Scientist: The target is a PAS domain-containing protein from Alphaproteobacteria: MSLKRSFRAELELSQSVIDSLPEAVAVFSPAGRLVVSNNAYAALWGSDPSTMLGEMFLSEASRDWQDQCTPSPVWDDLRDFATRRHDRAEWTVDLTLLDGRGLRCRVTPLAGGATLCAFSVQGAALPADDAAQAVRAH

The starting nanobody, numbered sequentially along its chain, is: QVQLVESGGGLVQAGGSLRLSCVVSGSIFDVLLMGWYRQAPGKQRELVAAILGDVLTSYVDSVKGRFTISKDNAKKTVYLQMNSLKPEDTADYFCNLLIFDDSFRAVWGQGTQVTVSS

Structure prediction before any mutation:
């Protein structure tokens, strides 16, 4: 109890900065466990991992994200990237939420093997018939 | 272990500029957040600027447009460019890292004093 409170107080400034970002942030450990999220993440995806009792892994989180976007091959790429331990370089992708908003996802590998995912809402989505046609072709 | 060494503070006239540097040394680590904080006499330490990853930045309103945070990954250095300095910017400036290993750790530098004379 006292160690957790002391540790938590020590990190308050860092957490407040992460919570102040307009981007939705999620950080996953090398084992794929969600270890950081912010207020914008909860607002974007509709769930707040900090209030959950269990652990959330990238495989589970990314399926929840996938269910809220138009179909894309990126989700398999993201899950593969998260398990890769070499040749990891930062990348970005533009997605479309089911509500029509554009979403830019930036995936940043950290030196110790953690993965940072940042989501930025980009306004209006690409034309829906282009995205719908791409989905049906799969 | 991770160590932070700040430099670039000093005495400057109002309207002047300073560039603070924070050199990061130590073992391979996951650095989530890099930031500059300041503490004036009798006040609590406050955020000045922070950067998450390479591009996500946050600034306190009083420094927006005047201060710029940046980093050079090759030199493992975080910078704070401070322009149009005002007497109210007078403070000790601290570099901070949020590191994830098995758990979260905050690592602080020793601080560098900035004094802005009117």
């Amino acid at each position: 109890m006292s160690l957790k409170r002391s540790f938590r107080a020590e990190l308050e400034l860092s957490q407040s900065v992460i919570d102040s970002l307009p981007e939705a942030v999620a950080v996953f450990s090398p084992a794929g466990r969600l270890v950081v999220s912010n207020n914008a993440y909860a607002a974007l995806w509709g769930s707040d991992p900090s209030t959950m009792l269990g652990e959330m892994f990238l495989s589970e989180a990314s399926r929840d994200w996938q269910d809220q976007c138009t179909p894309s091959p990126v989700w398999d790429d993201l899950r593969d990237f998260a398990t890769r331990r070499h040749d990891r370089a930062e990348w970005t992708v533009d997605l479309t939420l089911l509500d029509g908003r554009g979403l830019r996802c930036r995936v940043t590998p950290l030196a110790g093997g953690a993965t940072l995912c940042a989501f930025s809402v980009q306004g209006a989505a690409l034309p829906a018939d282009d995205a719908a046609q791409a989905v049906r072709a799969h | 272990q991770v160590q932070l060494v700040e430099s670039g503070g000093g005495l400057v006239q109002a309207g002047g500029s300073l560039r603070l540097s924070c050199v990061v040394s130590g073992s391979i680590f996951d650095v989530l957040l890099m930031g500059w904080y300041r503490q004036a006499p009798g006040k609590q330490r406050e955020l000045v600027a922070a950067i998450l990853g390479d591009v996500l930045t946050s600034y306190v309103d009083s420094v927006k447009g005047r201060f710029t945070i940046s980093k050079d990954n090759a030199k493992k250095t975080v910078y704070l460019q401070m322009n149009s300095l005002k007497p109210e910017d007078t403070a000790d400036y601290f570099c901070n890292l949020l590191i994830f290993d098995d758990s979260f750790r905050a690592v602080w530098g020793q601080g560098t004093q900035v004094t802005v004379s009117s």

Colleague: The structures are computed, so every effect on binding is a prediction, not a measurement.

Scientist: What does L32I do in the binder's CDR1?

Colleague: It is predicted to leave binding about the same. Leu32 rests against target Val27, while isoleucine only grazes target Val27, Val36 and Leu110. Elsewhere, binder Tyr37 and Leu52 gain contacts and binder Asp54 is no longer close to the like-charged target Glu90, with no net benefit. The starting design remains the parent.

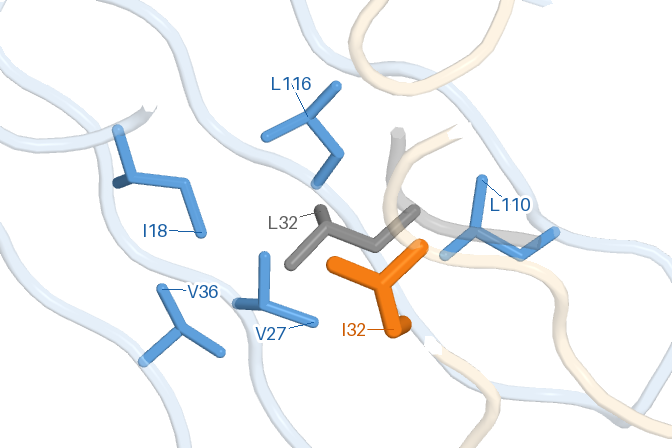
L32I near target Val27, Val36 and Leu110, with the old side chain gray, the new one orange and target residues blue. Here and below, any dashes link polar atoms that lie close in one sampled model; the discussion ignores those that don't recur across predictions.

Scientist: And L32I/D54H, adding a CDR2 mutation?

Colleague: Again, predicted binding is essentially unchanged. Ile32 keeps the contact with target Val27. Histidine removes the negative charge near target Glu90 and lies against target Thr108. Relieving that repulsion appears insufficient here, and the parent stays.

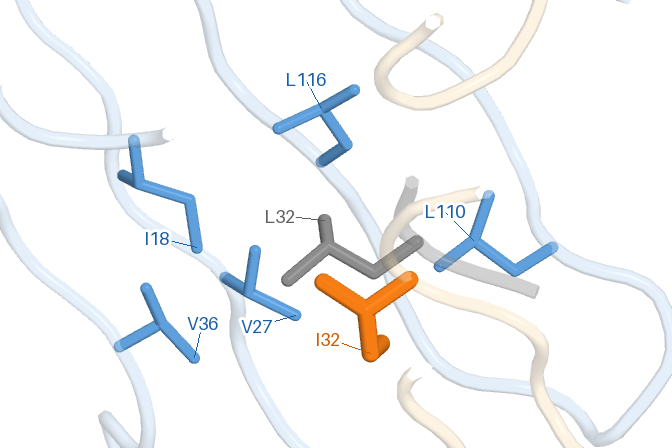
L32I with target Ile18, Val27 and Leu110.

Scientist: What about D54S alone?

Colleague: That is predicted to improve binding. Where aspartate puts one carboxylate near another, serine hydrogen-bonds to target Glu90. Supplying a small, suitable partner probably matters beyond removing the charge. This variant becomes the parent.

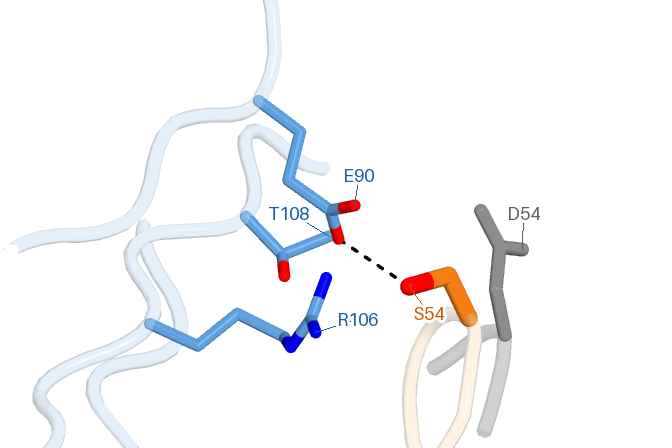
D54S with target Glu90, Arg106 and Thr108.

Scientist: How does V55W/F100I fare, in CDR2 and CDR3?

Colleague: The pair is predicted to impair binding severely and is dropped. Tryptophan keeps valine's contact with target Arg106, reaches target Ala118 and hydrogen-bonds to target Glu90 and Thr108. Ile100 meets target Val35, as phenylalanine does. These contacts don't explain the loss, and either mutation could be responsible.

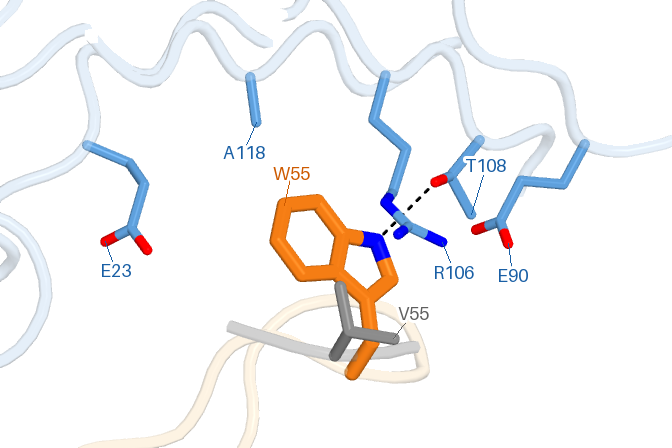
V55W with target Glu90, Arg106, Thr108 and Ala118.

Scientist: And L56I/F104R, in the same two loops?

Colleague: It is predicted to impair binding greatly, so the parent stands. Position 56 moves from target Glu23 to Leu21. Phe104 covers a hydrophobic patch of target Phe7, Leu11, Val35 and Val36, whereas arginine offers only a hydrogen bond to the Val35 backbone. Binder Asp30 also loses backbone bonds to target Gly113 and Ala114. Uncovering the patch is a plausible cause, though it isn't isolated.

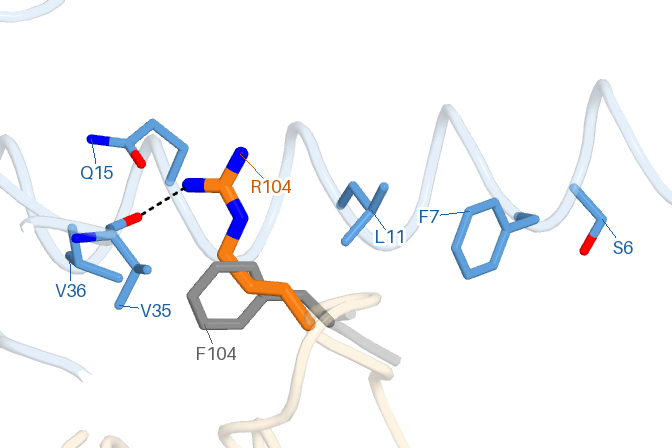
F104R with target Phe7, Leu11, Val35 and Val36.

Scientist: What happens with G53V in CDR2?

Colleague: This mutation is predicted to impair binding sharply and isn't kept. Glycine just brushes target Leu116. Valine presses against target Leu110 and Leu116, but binder Ser54 loses its bond to target Glu90. The loop may need glycine's small size or backbone freedom to place that serine.

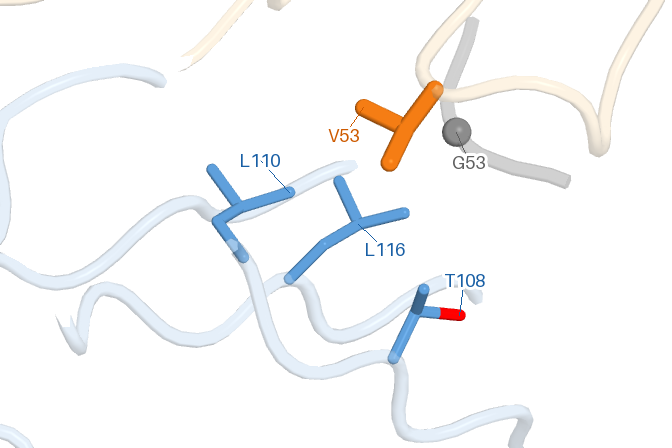
G53V with target Thr108, Leu110 and Leu116.

Scientist: And A106P in CDR3?

Colleague: Proline is predicted to impair binding, so alanine stays. A faint contact with target Leu11 gives way to one with target Glu10. Proline restricts the backbone and cannot donate an amide hydrogen bond, which may suit this loop poorly.

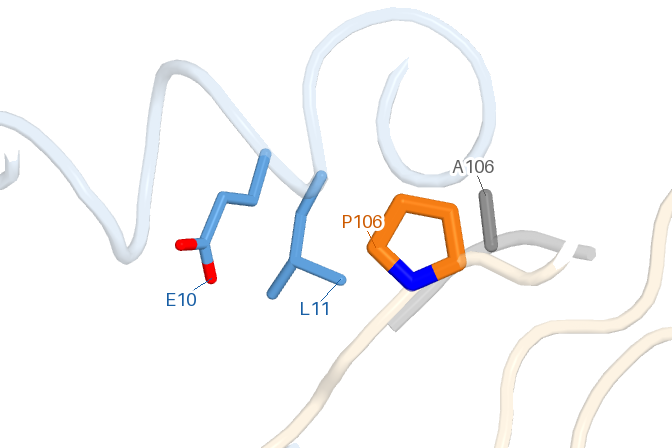
A106P with target Glu10 and Leu11.

Scientist: What does S54R/V55Y/S58G do to CDR2?

Colleague: It is predicted to impair binding heavily and is discarded. Arg54 lies against target Thr108 instead of bonding to Glu90, Tyr55 gives up target Arg106, and Gly58 lacks the hydroxyl that bonds to target Ser20. The binder shifts, and its Asp30 loses some of its hold on the target backbone. No single mutation can be blamed.

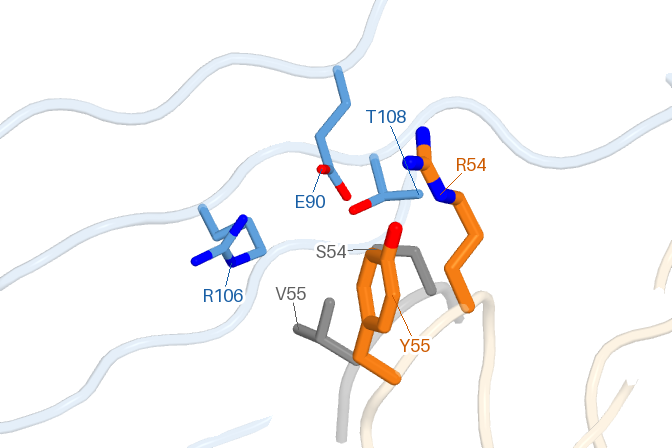
S54R and V55Y with target Glu90, Arg106 and Thr108.

Scientist: How about I28T/L33A in CDR1?

Colleague: Together they are predicted to impair binding substantially, and neither is retained. Ile28 only skims target Ala111, and threonine finds no stable partner. Leu33 sits against Ser14 and Val17 of the target helix, which alanine hardly reaches. Lost helix coverage may be the larger cost, though binder Asp30 also loses bonds to target Gly113 and Ala114.

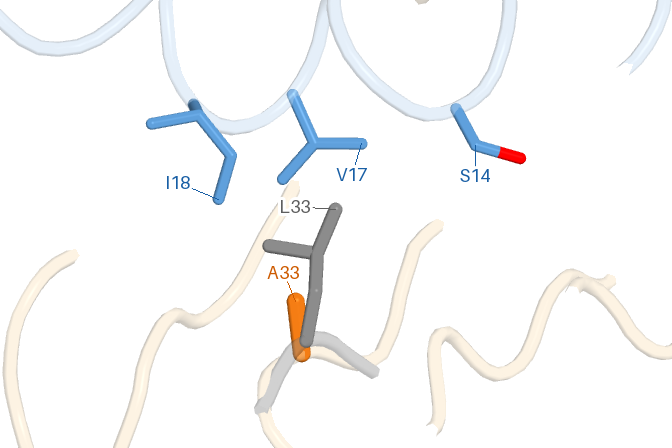
L33A with target Ser14, Val17 and Ile18.

Scientist: And S58T by itself, in CDR2?

Colleague: Predicted binding hardly changes, and the parent keeps serine. The hydrogen bond to target Ser20 is exchanged for contact with target Leu21, apparently an even trade.

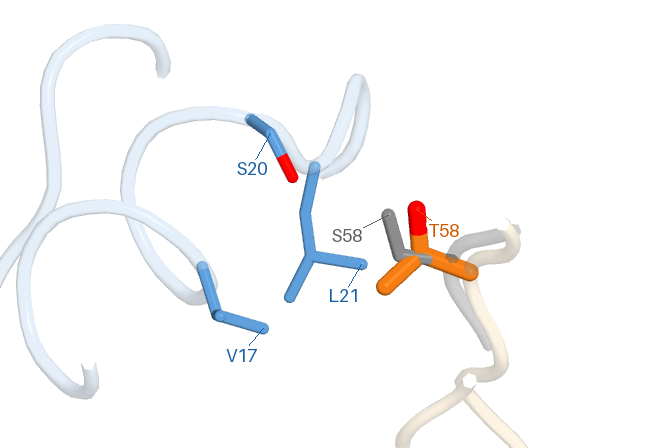
S58T with target Val17, Ser20 and Leu21.

Scientist: What about D30N/L52V/F104L, one in each CDR?

Colleague: This combination is predicted to improve binding and becomes the parent. Asn30 preserves aspartate's hydrogen bonds to the backbone of target Gly112, Gly113 and Ala114, without the charge. Val52 keeps target Leu21 but trades Val25 and Leu116 for Ile18. Leu104 touches target Gln15 and Val36, covering less of the hydrophobic patch than phenylalanine. Binder Tyr37 and Asn96 gain hydrogen bonds to the target's Leu13 backbone and Ser14, respectively. The smaller side chains may let the helix settle better, but the credit belongs to the set.

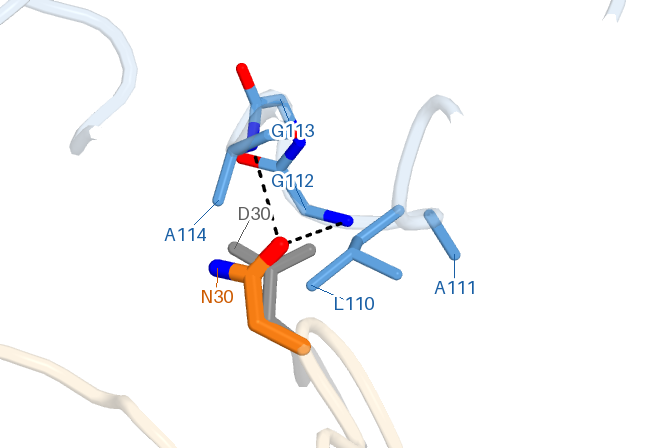
D30N with the target stretch from Leu110 to Ala114.

Scientist: And F29L/S58T/A106P, again across the CDRs?

Colleague: The trio is predicted to impair binding markedly and is set aside. Phe29 makes a backbone-to-backbone hydrogen bond with target Ala111, while Leu29 only grazes that loop. Thr58 leans on target Leu21, Pro106 swaps target Leu11 for Phe7 and Glu10, and binder Ser54 loses target Glu90. Proline is a suspect, given its earlier result alone.

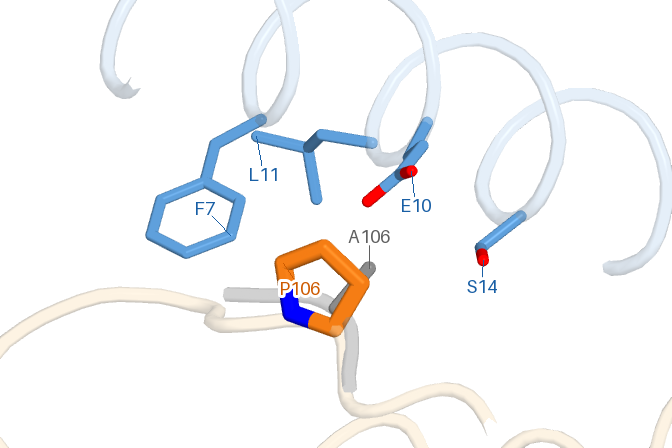
A106P with target Phe7, Glu10 and Leu11.

Scientist: What does L56K do in CDR2?

Colleague: Lysine is predicted to impair binding strongly, so leucine stays. Leu56 touches target Leu21 and Glu23, and lysine keeps only Glu23. The binder repositions, and its Asn30 loses backbone bonds to target Gly112 and Gly113 while gaining one to Ala111. An opposite charge near the glutamate seems a poor substitute for leucine's nonpolar fit.

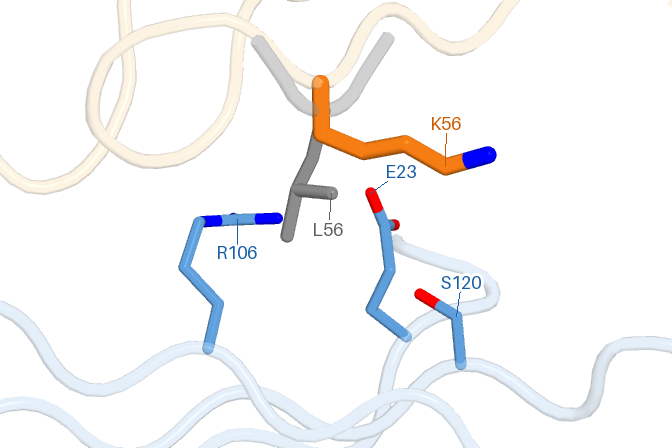
L56K with target Glu23 and Arg106, the old binder laid onto the new pose.

Scientist: How does F29L/L32I fare in CDR1?

Colleague: It is predicted to improve binding, giving a new parent. Leu29 keeps the backbone bond to target Ala111 and adds one to Gly112. Ile32 retains target Val27 but releases Val36 and Leu110. Binder Ile28, Leu33 and Phe100 gain contacts with target Ala111, Ile18 and Pro30, respectively. CDR1 may be seated better, yet L32I was neutral earlier and F29L never appears alone, so the effect could depend on context.

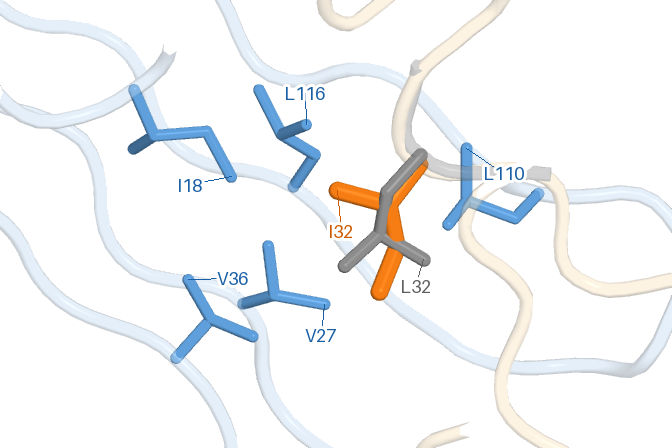
L32I with target Val27, Val36 and Leu110.

Scientist: And S54Y/L104W, in CDR2 and CDR3?

Colleague: These are predicted to impair binding considerably and aren't carried forward. Tyr54 abandons the bond to target Glu90 for contact with Leu110. Trp104 keeps target Leu11 and Val36 and adds Val35, but binder Leu33, Tyr37 and Phe100 all lose interactions. Either bulky ring might disturb the fit.

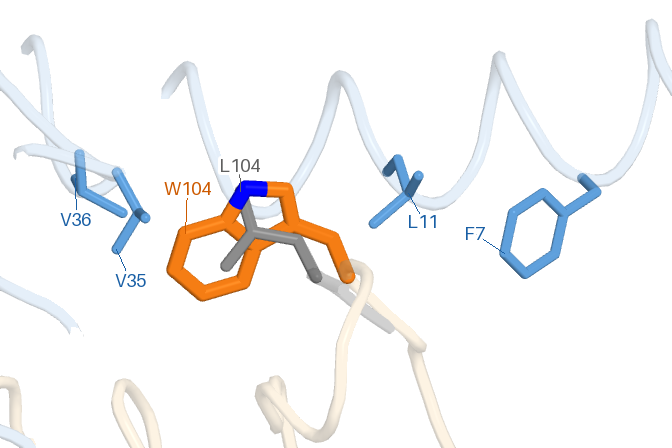
L104W with target Phe7, Leu11, Val35 and Val36.

Scientist: Which design is best overall?

Colleague: The one carrying F29L/D30N/L32I/L52V/D54S/F104L, predicted to bind far better than the start, with a confidently modeled interface: QVQLVESGGGLVQAGGSLRLSCVVSGSILNVILMGWYRQAPGKQRELVAAIVGSVLTSYVDSVKGRFTISKDNAKKTVYLQMNSLKPEDTADYFCNLLIFDDSLRAVWGQGTQVTVSS

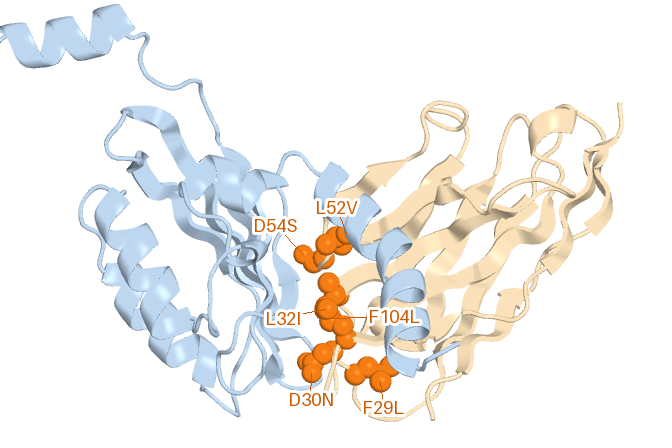
The final complex, with the target pale blue, the binder pale orange and side chains that differ from the start as orange spheres.

Scientist: What does this target want from a binder?

Colleague: The predictions favor a CDR1 that hydrogen-bonds to the target backbone from Ala111 to Ala114, through binder Leu29's backbone and Asn30. They favor aliphatic side chains at binder positions 33, 52 and 56, covering target Val17, Ile18 and Leu21, with framework Tyr37 and Leu47 also against the helix. Binder Ile32, Phe100 and Leu104 supply nonpolar cover for target Val27, Val35, and Leu11 with Val36, respectively. At binder position 54, a small hydrogen-bond donor suits target Glu90, while position 58 accepts serine or threonine.

They disfavor valine in place of binder Gly53, lysine at 56 and proline at 106. Large side chains at 54 and 55, alanine at 33, and arginine or tryptophan at 104 also look risky, though that evidence comes only from combinations. Extra contacts at one position often fail to help when interactions elsewhere are lost.